# Shaping a minibinder for a bacterial plasmid stabilization protein

A tryptophan with a proline close by on either side marks one end of the binding site on our target, a bacterial plasmid stabilization protein. From there, the site spreads across helices that mix phenylalanines with charged side chains.

Target sequence: MQLEILESARDDLSTGFEFYARKEPWLGPYFLETVFSAIESLKLHAGAHRKVYGYHRALTDRFPYAIYYSYEPPRVRIRAVVDCRRDPSWISAHLRG

Starting minibinder, 71 residues: NMTIEEKAEALAAEMRSERGGEVIAALQREFGLSDLHRQFVVQLAQSDDPRDRKLLYKFAKFMVFLLEARQ

Here is the predicted structure of the unmutated complex.
């Protein structure tokens, strides 16, 4: 599997890290490990998730975050990592931009 | 006699140095961080972006906290 974390998703990770680290110092690293663990699981599960807004959507445990990715074997591109609770219109626009 | 904040600034500076990759890898081994997490921190350390520098400091401060809790 060829995994690529796109710049938009890297920025999302930084934003989420900052948000949770501001709440409690340990939550930042914990959030990152949770999301990275979910990304790593795509070695086994890429392509199995439902598509939403044209991207596969994987949900994380313990944080209300979704990972949006494209799968063109053997390549997985992580497009976005966002809070599931955001308005659908915001999410769809974020995935276009 | 250094504060946690001063130790975090020193650690962040080490992470940005030429040996920063070795420092971050050692922290990875000590605390069991994933390779993706390590790579993310390396990218923060190599960035000139003020936001990334702030995030590196926050990470470093948490590492200092963990190191001191272990004695």
């Amino acid at each position: 599997m060829q995994l690529e974390i796109l710049e938009s998703a890297r920025d999302d990770l930084s934003t989420g890290f900052e948000f949770y680290a501001r709440k409690e110092p340990w939550l930042g690293p914990y959030f990152l490990e949770t999301v990275f663990s979910a990304i790593e699981s795509l070695k086994l599960h890429a392509g199995a998730h439902r598509k939403v807004y044209g991207y596969h959507r994987a949900l994380t445990d313990r944080f209300p975050y979704a990972i949006y990715y494209s799968y063109e074997p053997p390549r997985v591109r992580i497009r976005a990592v966002v809070d599931c609770r955001r308005d659908p219109s915001w999410i769809s626009a974020h995935l276009r931009g | 006699n250094m504060t946690i904040e001063e130790k975090a600034e020193a650690l962040a500076a080490e992470m940005r140095s030429e040996r920063g990759g070795e420092v971050i890898a050692a922290l990875q081994r000590e605390f069991g961080l994933s390779d993706l997490h390590r790579q993310f921190v390396v990218q923060l350390a190599q960035s000139d972006d003020p936001r990334d520098r702030k995030l590196l400091y926050k990470f470093a401060k948490f590492m200092v906290f963990l190191l001191e809790a272990r004695q």

All structures and binding effects here are computed, and experiments might tell a different story.

In the starting model, the binder's helix 3 lays L36, H37 and F40 across a largely hydrophobic surface around target F36, while helix 4 runs past target S14, F17 and E18 toward the tryptophan, W26. Each step compares one substitution with the working design, the best-ranked variant so far.

## Helix 4 and the target's prolines

Step 1. Does F65Q make the binder stick better to the target?

Result: Yes, it improves predicted binding. The phenylalanine, late in helix 4, has no stable contact with the target, and glutamine only grazes target P25. Elsewhere, binder K54 gains a salt bridge to target E18. A polar side chain may suit this edge better than an unused aromatic ring, though the benefit could also be indirect. F65Q enters the working design.

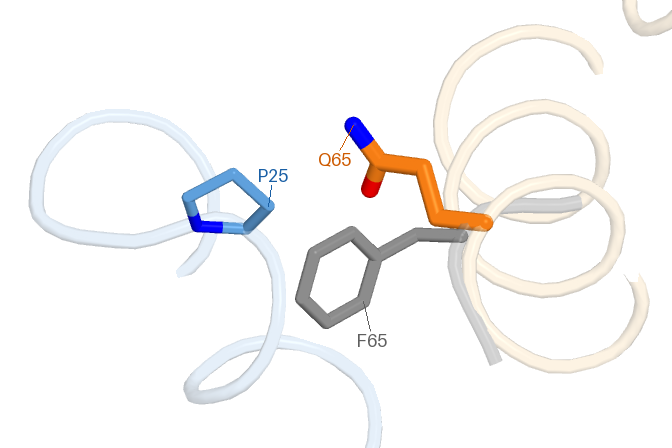
F65Q beside target P25, with the old side chain in gray, the new one in orange and target residues in blue. Each close-up shows one of several predicted models, with close polar atoms joined by dashes; some don't hold up in repeat predictions, and the text doesn't count them.

Step 2. What is the verdict on F62V?

Result: Beneficial, the model says. On helix 4, phenylalanine rests against target W26 and P29. Valine keeps P29 and exchanges W26 for F17 and P25. Farther away, binder R51 gains salt bridges to target E7 and D11, binder D49 comes close to the like-charged E7, and binder F40 and Q43 lose some packing. The smaller side chain may let the whole helix settle differently. F62V is kept.

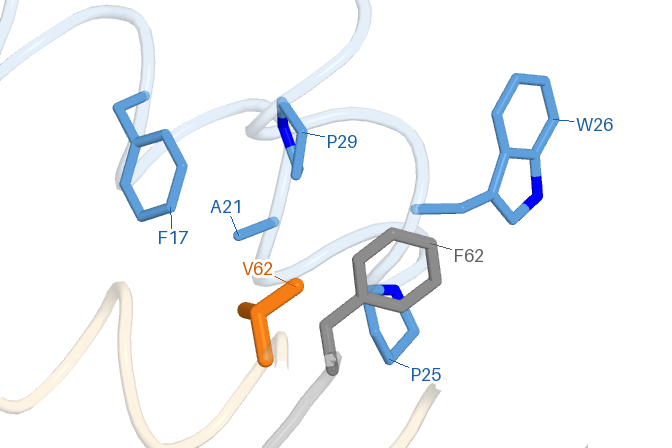
F62V with target F17, A21, P25, W26 and P29.

## The charged stretch from target E7 to E18

Step 3. Is the K58M variant a weaker or stronger partner?

Result: Apparently neither, by prediction. Lysine and methionine both lean on target E18 from helix 4, suggesting that a long side chain can supply this contact without a charge. Binder M63 loses its contact with target P29 at no evident cost. The working design keeps K58.

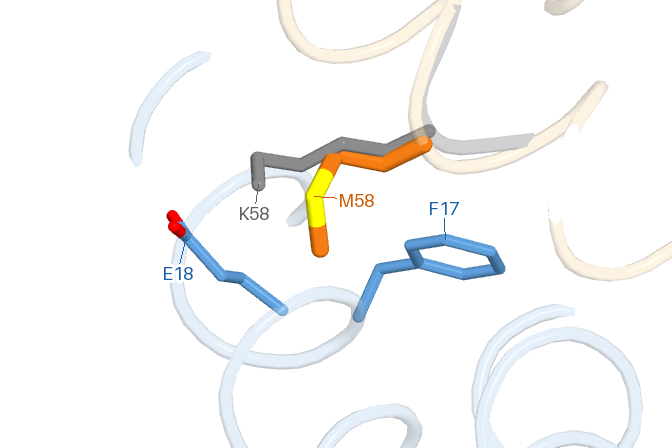
K58M next to target F17 and E18.

Step 4. Is there any binding benefit from Q43I?

Result: None, it is a predicted liability. The glutamine on helix 3 just brushes target R10, whereas isoleucine makes no lasting contact. Binder F40 gains packing against R10, and binder R51 against target D11, so the contacts do not readily explain the decline. A polar side chain may simply be more comfortable beside a charged one. Q43 stays.

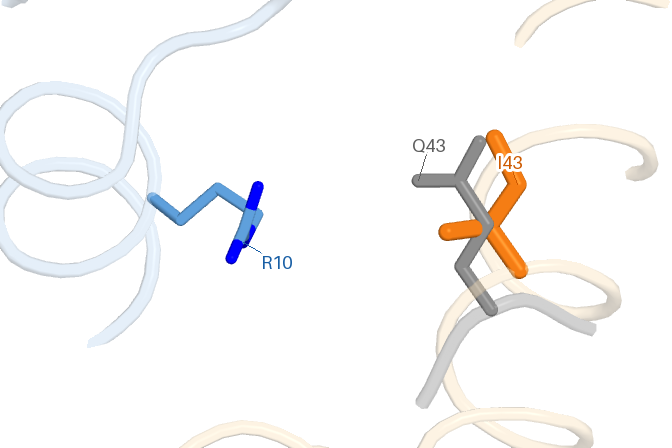
Q43I near target R10.

Step 5. Can K58H out-bind the working design?

Result: No, the prediction is a tie. Histidine keeps lysine's contact with target E18 and adds one with F17, but touching another residue brings no clear advantage. With three quite different side chains ranking alike, binder position 58 looks tolerant. The lysine remains.

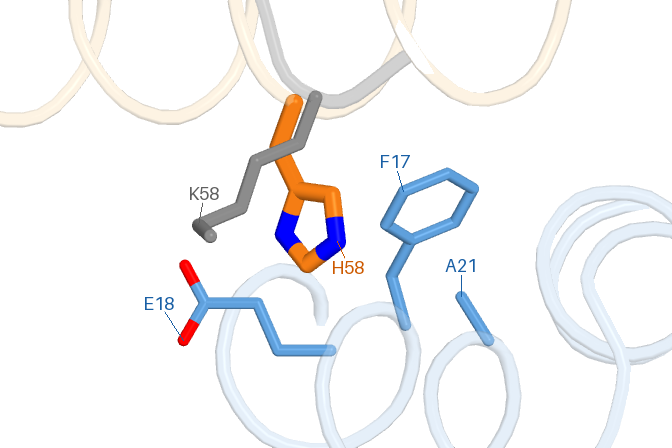
K58H with target F17, E18 and A21.

Step 6. Does D49R help the binder hold on to the target?

Result: Yes, predicted binding improves greatly. In the loop before helix 4, the aspartate holds a negative charge near target E7. Arginine instead lies against E7 and forms salt bridges with both E7 and D11. Binder R51 gives up its own bridge to E7 but gains packing on D11, and binder F40 regains target R10.

Replacing repulsion with attraction probably drives the gain, despite two new like-charge pairings: binder R49 near target R10, and binder D52 near target D11. D49R joins the working design.

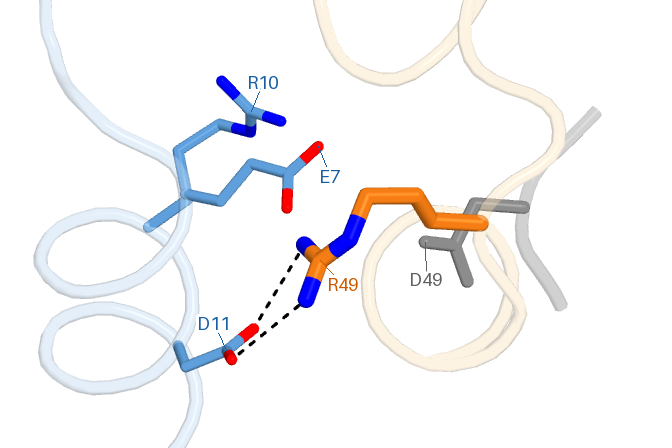
D49R with target E7, R10 and D11.

Step 7. How does R49K fare?

Result: It is detrimental in the model. Lysine keeps the salt bridge to target E7 but loses arginine's packing there and its bridge to D11. Among other shifts, binder D52 loses a bridge to target R10, while binder Q43 gains a hydrogen bond to it. Positive charge alone seems insufficient: arginine's broad guanidinium group can span two carboxylates more readily than lysine's single amino group. R49 stays.

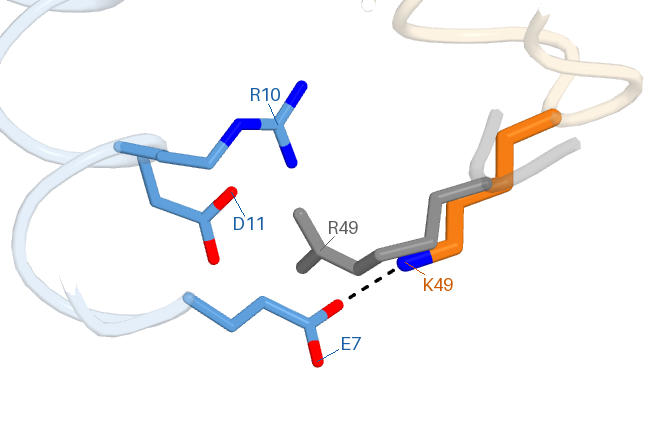
R49K beside target E7, R10 and D11.

Step 8. Does D52Q make for a weaker or stronger partner?

Result: Much weaker, it appears from the prediction. Early in helix 4, the aspartate forms a salt bridge with target R10 while sitting near the like-charged D11. Neutral glutamine makes only glancing contact with R10. A new bridge from binder K58 to target E18 does not make up the difference, nor does relief of the like-charge pairing between binder R49 and target R10. The aspartate may help balance this arginine-rich neighborhood, and it remains in the working design.

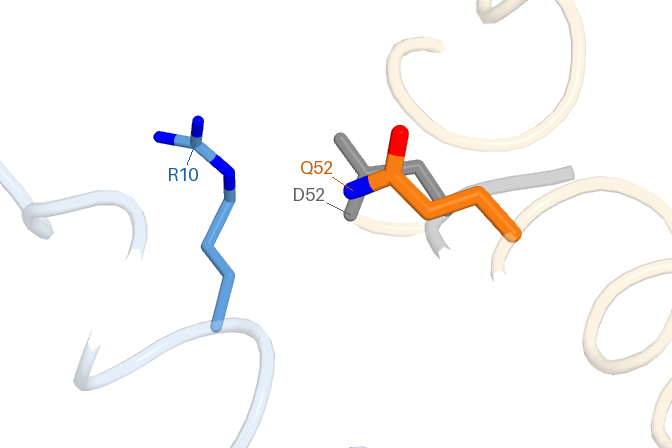
D52Q next to target R10.

Step 9. Does R49Y bring any binding benefit?

Result: None, it is a large computed liability. Tyrosine only skims target E7, and both of arginine's salt bridges disappear. Binder R51 picks up a bridge to E7, and binder K58 one to target E18, without rescuing the variant. The series at this position suggests that the target's acidic pair rewards a positive group that reaches both residues. R49 is retained.

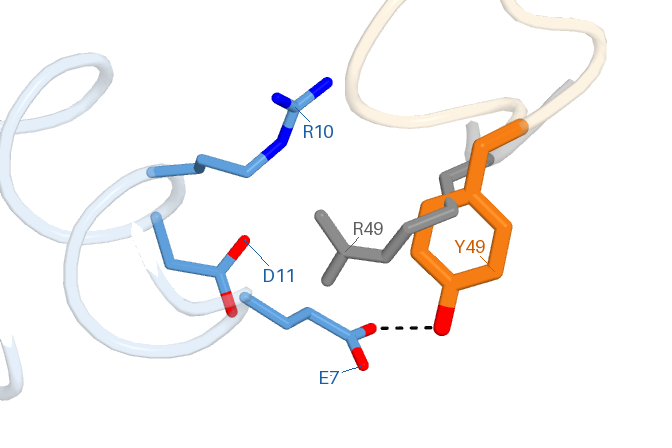
R49Y near target E7, R10 and D11.

## Along the face of helix 4

Step 10. Can the L55T variant bind more tightly than the working design?

Result: Yes, by a wide predicted margin. Leucine sits against target S14 and F17. Threonine keeps S14, lets go of F17 and forms a hydrogen bond with target E18. A small side chain with a hydroxyl plausibly suits this partly polar surface better. Binder D52 also loses its salt bridge to target R10, so that bridge is not essential in every setting and may not fully explain step 8. L55T is carried forward.

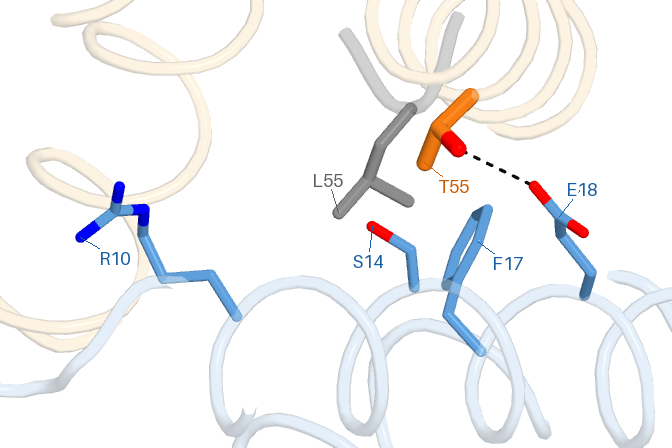
L55T with target R10, S14, F17 and E18.

Step 11. Does Q65R make the binder stick any better?

Result: No, predicted binding stays roughly where it is. Glutamine by now rests against target P25, and arginine does the same. Proline offers the added charge no partner, which may be why little changes. The working design keeps Q65.

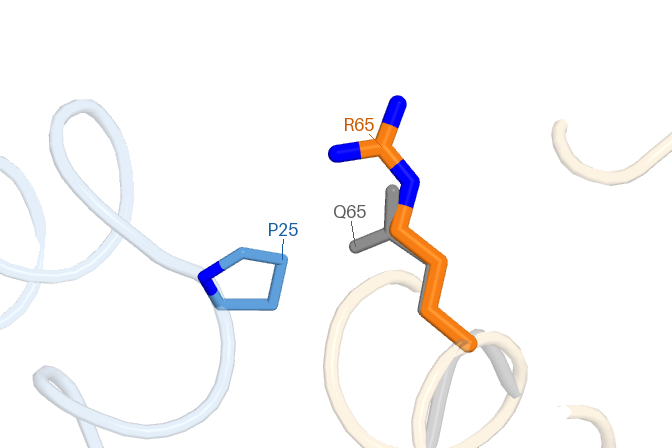
Q65R beside target P25.

Step 12. What is the verdict on F59W?

Result: Neutral, as modelled. Phenylalanine and tryptophan each pack against target F17. The larger ring finds no additional partner, so phenylalanine seems to provide all the aromatic surface this spot can use. F59 stays.

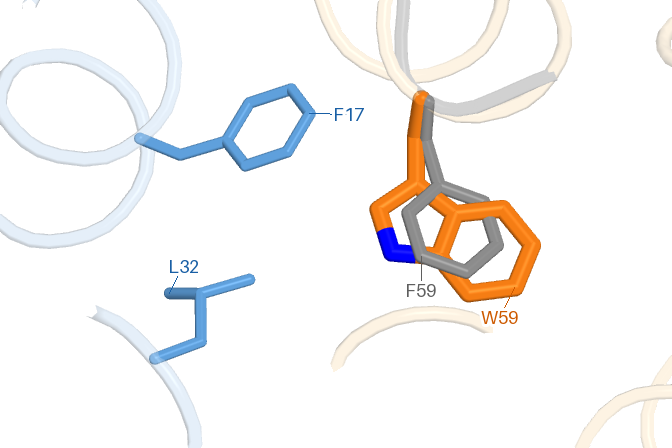
F59W with target F17 and L32.

## Helix 3 and the polar margins

Step 13. Is H37L a weaker or stronger partner for the target?

Result: Neither, judging by the prediction. From helix 3, histidine touches target P29, L32, E33 and F36 and forms a hydrogen bond with E33. Leucine loses that bond and the P29 contact but keeps the rest. Its hydrophobic packing may compensate, or the bond may be worth little. H37 is retained.

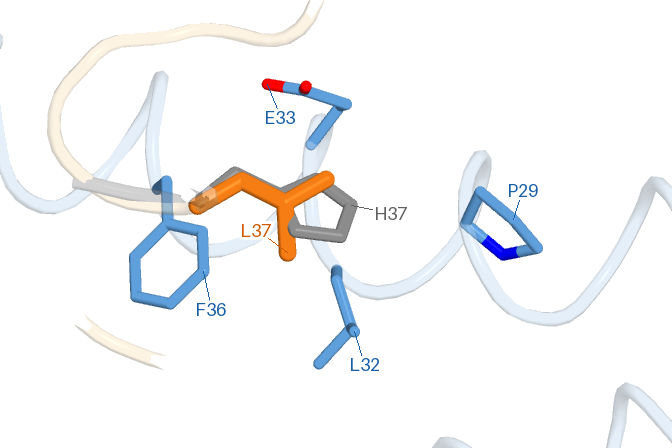
H37L among target P29, L32, E33 and F36.

Step 14. Is anything gained with H37F?

Result: No predicted benefit, and no harm. Phenylalanine meets the same target residues as histidine, without the hydrogen bond to E33. Together with leucine, it suggests that filling this space matters more than making that bond. The working design is unchanged.

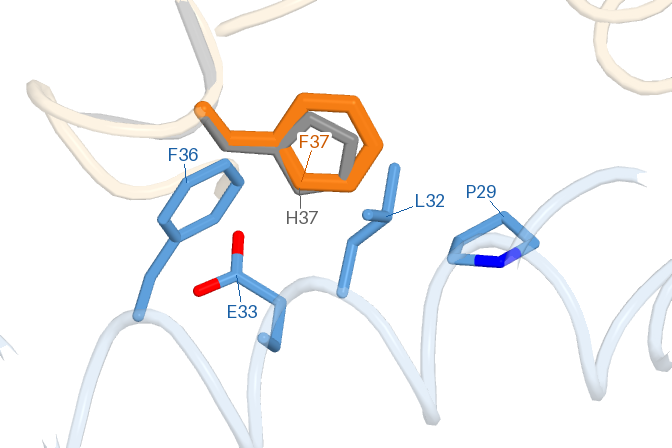
H37F among target P29, L32, E33 and F36.

Step 15. Can R51L out-bind the working design?

Result: No, it ties in the model. At this stage the arginine, near the start of helix 4, forms hydrogen bonds with target T15 and the backbone of D11. Leucine has no persistent target contact. Such bonds compete with water, which could explain their small net value, but the contacts alone do not account for the tie. R51 stays.

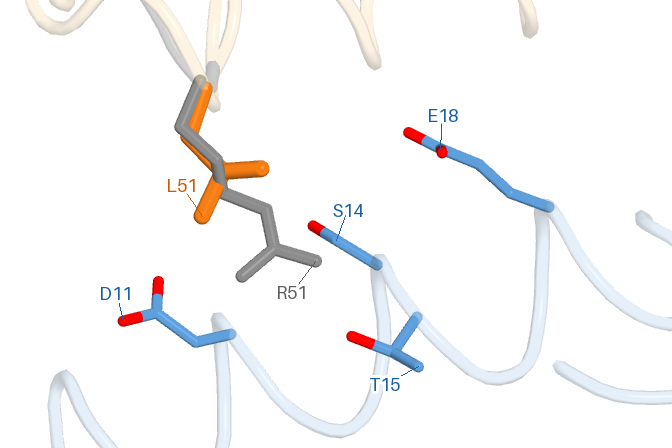
R51L with target D11, S14, T15 and E18.

Step 16. Does L33K improve the binder's grip?

Result: No, computed binding is about the same. In the loop before helix 3, leucine scarcely reaches target E33. Lysine brings a backbone hydrogen bond to that residue, but no salt bridge. Binder S34 loses a hydrogen bond to the same glutamate, and binder F31 gains contact with target P29. This looks like an even trade, and L33K is not carried forward.

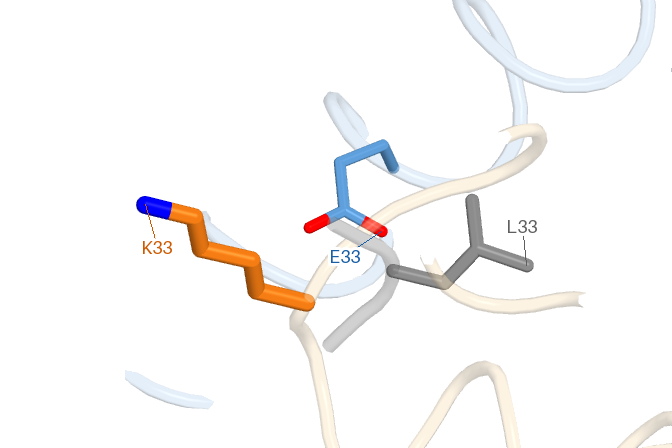
Binder substitution L33K near target E33.

## What the target wants

The best design of the series is F65Q + F62V + D49R + L55T. It is predicted to bind far better than the start, and its interface is modelled with confidence.

Final sequence: NMTIEEKAEALAAEMRSERGGEVIAALQREFGLSDLHRQFVVQLAQSDRPRDRKTLYKFAKVMVQLLEARQ

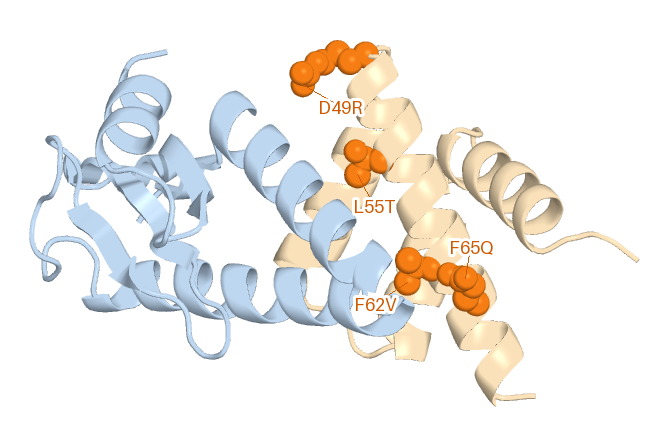
The final complex, with the target in pale blue, the binder in pale orange and the side chains changed by F65Q + F62V + D49R + L55T as orange spheres.

The predictions favor a hydrophobic center with carefully matched polar edges. On helix 3, binder L36, H37 and F40 cover the surface around target F36, while nearby binder S34 forms hydrogen bonds with target E33. Position 37 accepts histidine, leucine or phenylalanine. The roles of the other three rest on modelled contacts alone, since none is substituted.

The largest predicted gains come from arginine at binder position 49, spanning target E7 and D11, and threonine at 55, bonding to target E18. Near the target's prolines, the models prefer a compact valine at 62 and a polar side chain at 65 over phenylalanine at either. Binder positions 33, 51, 58 and 59 tolerate the alternatives tried, without gaining from them.

What the predictions disfavor is concentrated around target E7, R10 and D11: aspartate, tyrosine or even lysine at binder position 49, glutamine in place of D52, and isoleucine in place of Q43. Here, both the charge and the shape of a side chain appear to matter.